Target, a heavy metal transport/detoxification protein from Mycobacteriaceae: MPRPASTRHQQEPEEPTLAPYPRGVYLDVRIPGRGTTESEDGSSVMSTITYAVTGMTCGHCELSVREEVSGVAGVQDVEVSATAGTLIVTSSGPVDDAQILRAVDEAGYSAVRVV

Starting binder, a 126-residue nanobody: QVQLVESGGGPVEAGGSLRLSCAASGRTDDILLMAWFRQAPGKEREFLSVLLWANGATSIADSVKGRFTMSRDPAKITVYLQMNGLKPEDTAVYYCAAIDKSASYLGLEPESFDDWGQGTQVTVSS

The site was mostly a β-strand surface of small or aliphatic target residues, including A52 to T54, T86 and S110 to V115, bordered by a loop carrying T83 and A84. The nanobody met it with L32 and L33 from CDR1, L52, A54 and A57 from CDR2, and K101, A103, L106 and L108 from CDR3. Numbering is sequential along each chain, with no antibody scheme applied.

Every structure and every effect on binding described here was computed, and none was measured. Each variant was built on the best design so far, called the template, and compared with it.

## Variant 1: E109Q

For this binder, E109Q was predicted to be binding-neutral. Neither the glutamate nor the glutamine at this CDR3 position made steady contact with the target, so removing the charge probably had little to act on. The starting design remained the template.

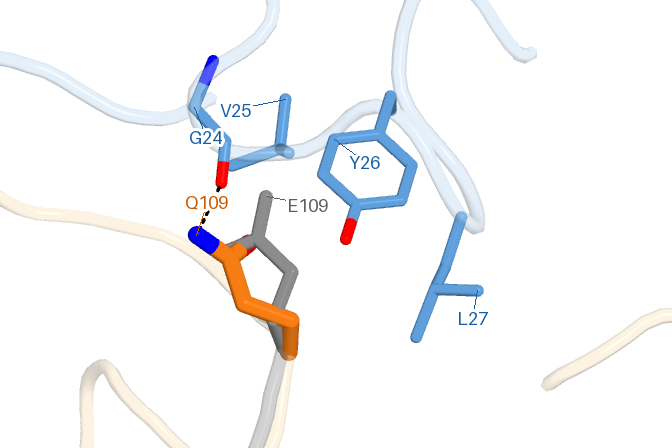
E109Q near target G24 to L27, with the old binder laid onto the new pose and, as in all close-ups, the old side chain gray, the new one orange and target residues blue. Throughout, dashed lines are the polar contacts of just the one model drawn; some don't hold up in repeat predictions, and the text doesn't count them.

## Variant 2: S59L

Benchmarked against the template, the S59L variant ranked lower for predicted binding. The CDR2 serine had grazed target V114, and leucine only brushed R113 and V114 as the binder shifted. The substitution apparently gave up a small polar group without burying the larger side chain, and it was dropped.

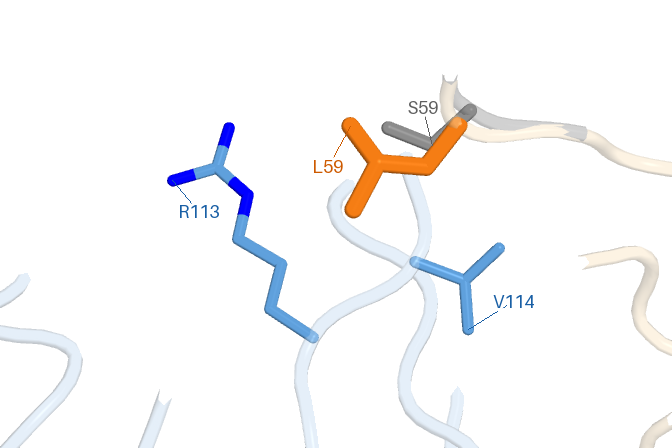
S59L beside target R113 and V114, with the old binder laid onto the new pose.

## Variant 3: L106Y

The binder bearing L106Y was predicted to engage the target far less tightly than the template did. This CDR3 leucine had lain against target A52, V53, T54, S110, A111 and V112, with its backbone hydrogen-bonded to S110. With tyrosine, the binder could not be placed reliably. The likeliest reading is that a long, rigid ring did not fit this shallow patch between strands, and leucine stayed.

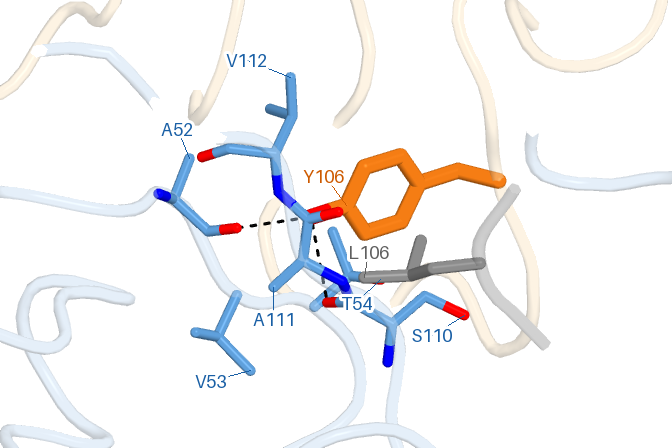
L106Y with target A52 to T54 and S110 to V112.

## Variant 4: L108I

For the L108I variant, predicted affinity fell relative to the template. The CDR3 leucine had rested on target V112, whereas isoleucine met target L27 in a shifted pose. The two side chains are isomers, so branching closer to the backbone may have been enough to spoil the fit against V112. Leucine was retained.

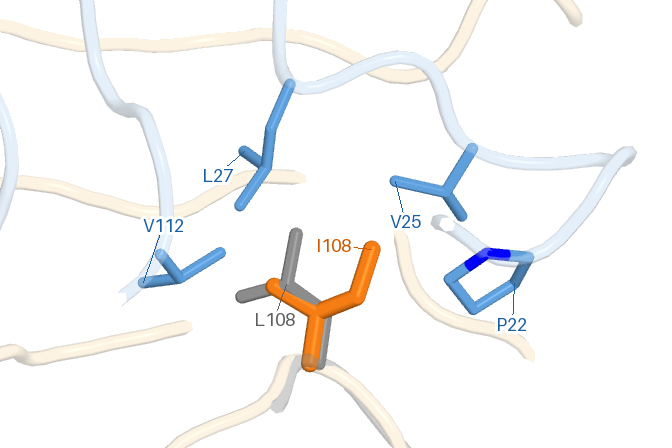
L108I with target P22, V25, L27 and V112, the old binder laid onto the new pose.

## Variant 5: A54Y

On a quick pass, A54Y seemed to hurt modelled binding. The CDR2 alanine had sat against target A84, and tyrosine kept that contact while also reaching T86. The binder moved, however, which suggests that accommodating the ring cost more than the added contact returned. The template was unchanged.

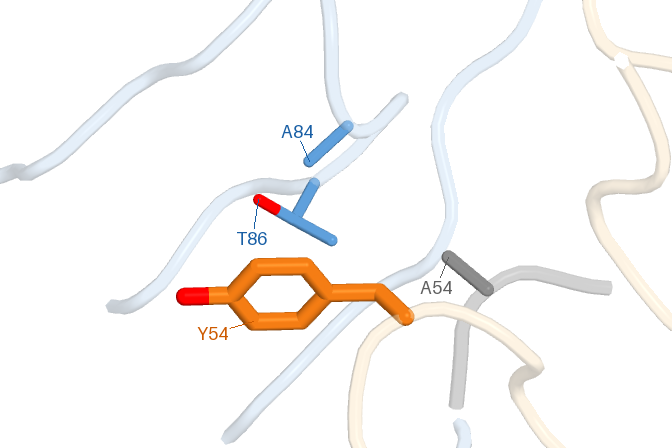
A54Y beside target A84 and T86.

## Variant 6: S102N

The model reported essentially unaltered binding for S102N. The CDR3 serine had only skimmed target T54, and asparagine skimmed both T54 and T57. One small polar residue seemed as good as another at this margin, and serine stayed.

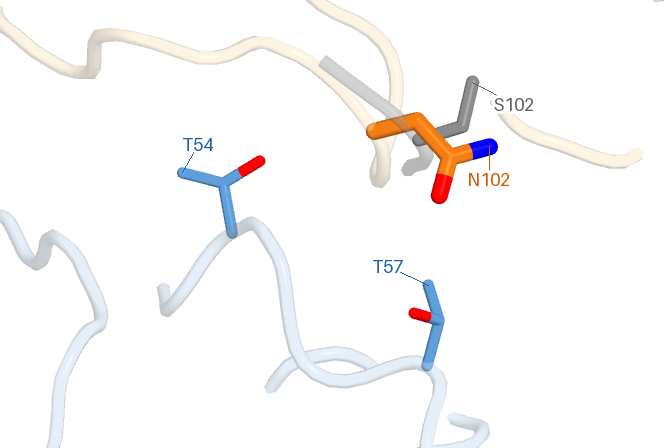
S102N near target T54 and T57.

## Variant 7: A57R

A57R hindered this binder's predicted binding and was discarded. Both alanine and arginine at this CDR2 position leaned on target V115, though the pose moved. The contacts do not explain the loss, beyond showing that the long, charged side chain found no new partner.

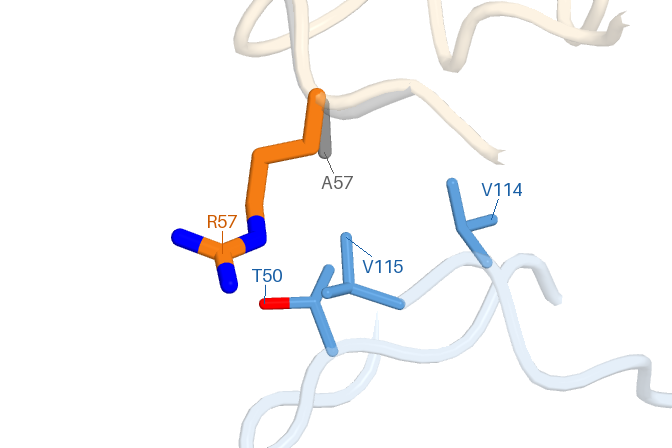
A57R with target T50, V114 and V115, the old binder laid onto the new pose.

## Variant 8: T58I and L106K

Set against the template, the variant with T58I and L106K ranked lower for computed binding. In CDR2, isoleucine grazed target V114 and V115 just as threonine had. In CDR3, lysine abandoned the leucine's patch and its backbone hydrogen bond, keeping only a faint contact with target D105. Binder Y105 moved onto target T54, A111 and V112, and binder K101 lost its backbone bond to T54.

Putting a charge on a largely nonpolar patch is the more plausible cause, but the substitutions were not tested separately. Neither was kept.

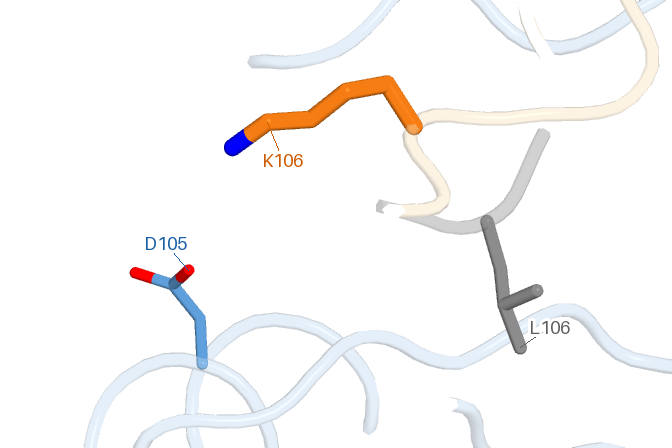
L106K near target D105.

## Variant 9: L33W

The binder carrying L33W was expected to hold the target less tightly than the template. The CDR1 leucine had contacted target A52. Tryptophan added T54, G85 and a hydrogen bond to the backbone of A84, but in a different binding pose. The indole may have been too large for the original arrangement, and leucine was kept.

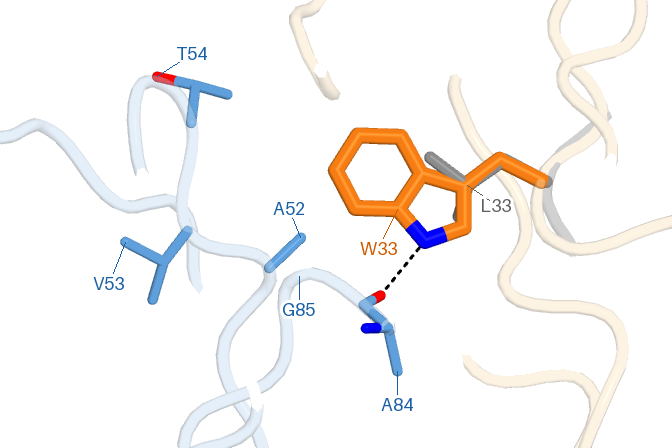
L33W with target A52 to T54, A84 and G85, the old binder laid onto the new pose.

## Variant 10: K101N

With K101N, predicted affinity stayed about level. Asparagine preserved this CDR3 residue's backbone hydrogen bond to target T54 but lost the lysine's bond to the backbone of T83. That second bond therefore seemed dispensable, although lysine remained in the template.

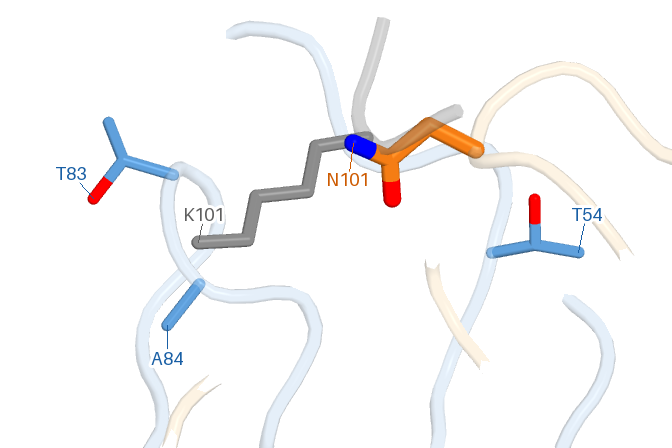
K101N with target T54, T83 and A84.

## Variant 11: N55L

At first look, N55L seemed to help predicted binding. The CDR2 asparagine had made only glancing contact with target T50, whereas leucine settled against T86 as the binder adjusted. Leucine can cover a threonine's methyl group without the cost of desolvating an amide, which may explain the gain. This variant became the template.

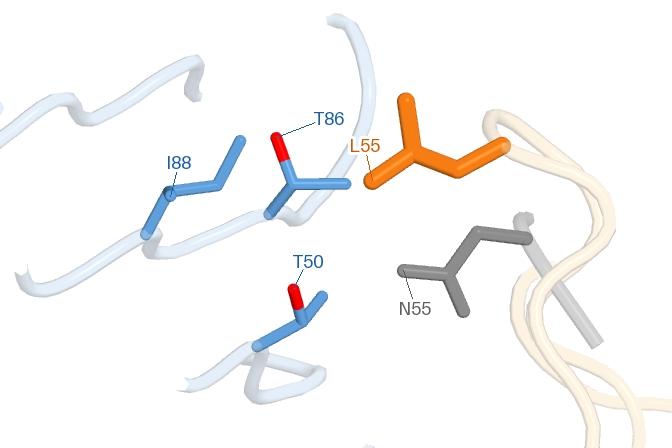
N55L with target T50, T86 and I88.

## Variant 12: L32F

The model indicated severely impaired binding for L32F. In CDR1, phenylalanine kept the leucine's contacts with target A52, T54 and G85 and added V53. The damage appeared at binder K101, which lost hydrogen bonds to the backbones of target G55 and T83 along with its packing against A84. The ring probably displaced the neighbouring CDR3, and the substitution was dropped.

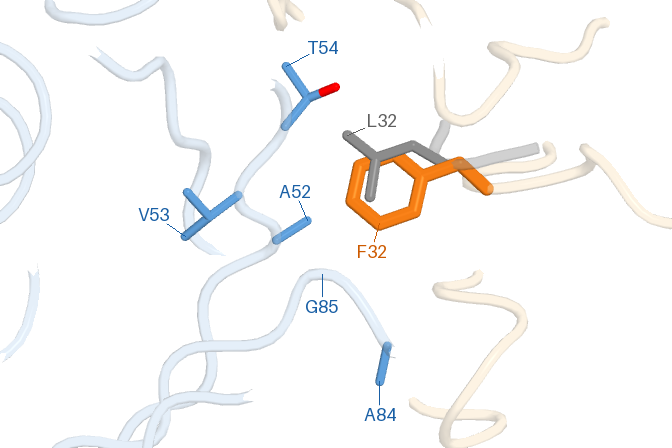
L32F with target A52 to T54, A84 and G85.

## Variant 13: E111G

For this binder, E111G came out roughly neutral in the binding prediction. Neither residue at this CDR3 position held a steady contact with the target. Binder K101 slipped off target A84 at no evident cost, and the template kept its glutamate.

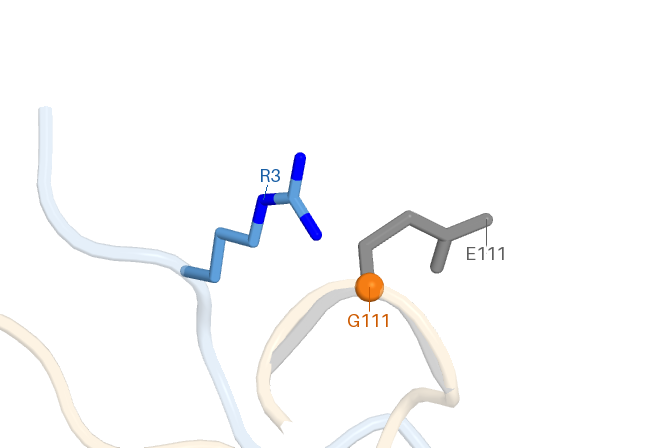
E111G near target R3, with the old binder laid onto the new pose.

## Variant 14: L52W and K101Y

Compared with the template, the variant combining L52W and K101Y ranked far lower for predicted binding. The CDR2 leucine had bridged target A52, T86 and V114, while the CDR3 lysine had engaged T54, G55, T83 and A84. With both replaced, no trustworthy complex emerged. Crowding by either aromatic side chain could have been responsible, and neither was carried forward.

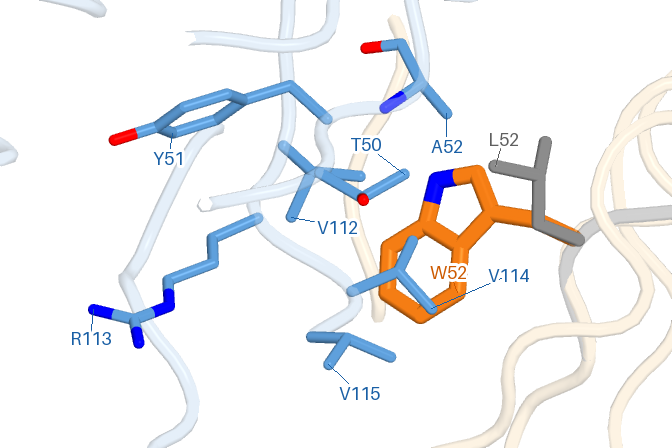
L52W with target T50 to A52 and V112 to V115, the variant laid onto the template's pose.

## Variant 15: T58D and Y105K

The binder bearing T58D and Y105K was predicted to engage the target more tightly than the template. Aspartate in CDR2 kept the threonine's light contacts with target V114 and V115 but not V29, and lysine in CDR3 brushed T54 and S110 as tyrosine had. In the shifted pose, binder L32 left target T54, and binder K101 lost its backbone bond to G55.

These contacts do not account for the gain. Charged residues may suit such peripheral positions, but neither substitution can be credited alone. Both entered the template.

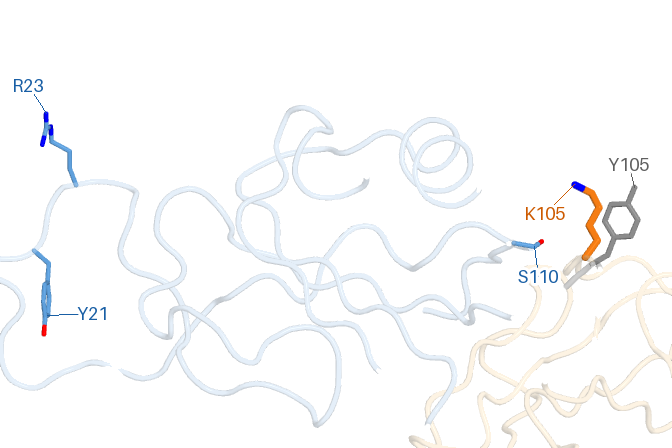
Y105K with target Y21, R23 and S110.

## Variant 16: L106V

For the L106V variant, computed affinity rose relative to the template. Valine gave up target A52 and V53, kept T54, A111 and V112, and now packed against S110 while preserving the backbone bond to it. Binder K101 traded its backbone bond to target T54 for one to G55. A shorter aliphatic side chain may have let CDR3 seat better, consistent with the poorer showing of the longer tyrosine and lysine. This variant became the template.

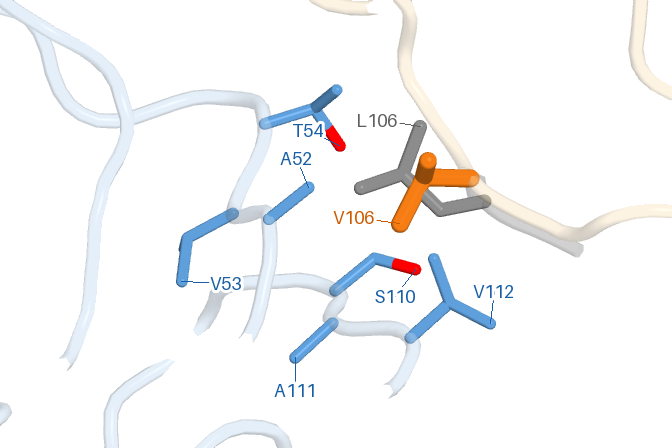
L106V with target A52 to T54 and S110 to V112.

## Variant 17: K101S and V106Y

On a quick reading, K101S with V106Y seemed to hurt predicted binding badly. The lysine had engaged target G55, T83 and A84, and the valine T54 and S110 to V112, but the variant gave no dependable pose. Tyrosine at binder position 106 had done the same alone, making it the likelier cause, though serine may have contributed. Both were dropped.

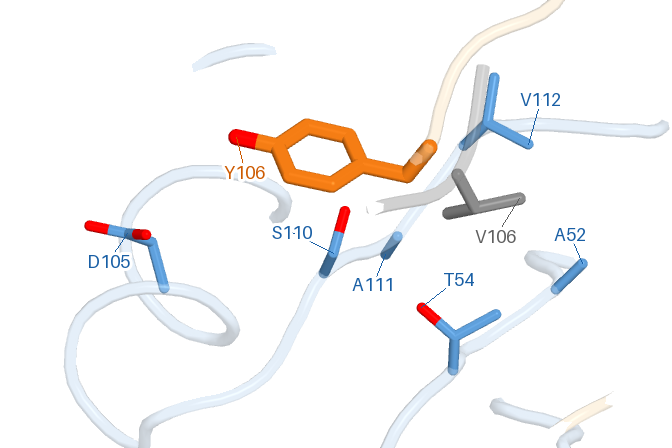
V106Y with target A52, T54, D105 and S110 to V112, the variant laid onto the template's pose.

## The resulting design

The best design was variant 16, carrying N55L, T58D, Y105K and L106V. It ranked far above the start for predicted binding, with a confidently modelled interface.

Its sequence: QVQLVESGGGPVEAGGSLRLSCAASGRTDDILLMAWFRQAPGKEREFLSVLLWALGADSIADSVKGRFTMSRDPAKITVYLQMNGLKPEDTAVYYCAAIDKSASKVGLEPESFDDWGQGTQVTVSS

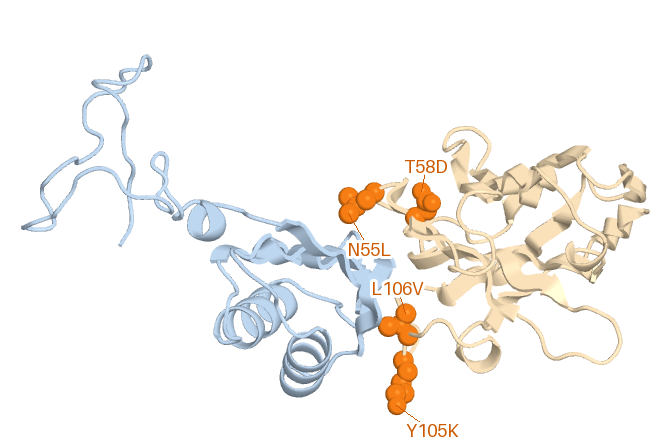
The whole final complex, with the target pale blue, the binder pale orange and the side chains that differ from the start as orange spheres.

Against this target, the predictions favored modest aliphatic side chains across the strands. Binder L32, L33 and L52 converged on target A52, binder A54 met A84, L55 covered T86 and I88, and L108 rested on V112. Binder position 106 did best as a compact valine against target T54 and S110 to V112.

The favored polar contacts mostly involved a main chain: binder K101 to target G55 and T83, A103 to T54, V106 to S110, and S59 to V114. Charge was accommodated at peripheral binder positions 58 and 105, while the substitutions tried at 102, 109 and 111 made little difference.

Above all, the predictions argued against aromatic bulk in the contact face. Every variant that introduced a ring there fared worse, even when it added contacts. They also disfavored leucine at binder position 59, arginine at 57, isoleucine at 108 and probably lysine at 106.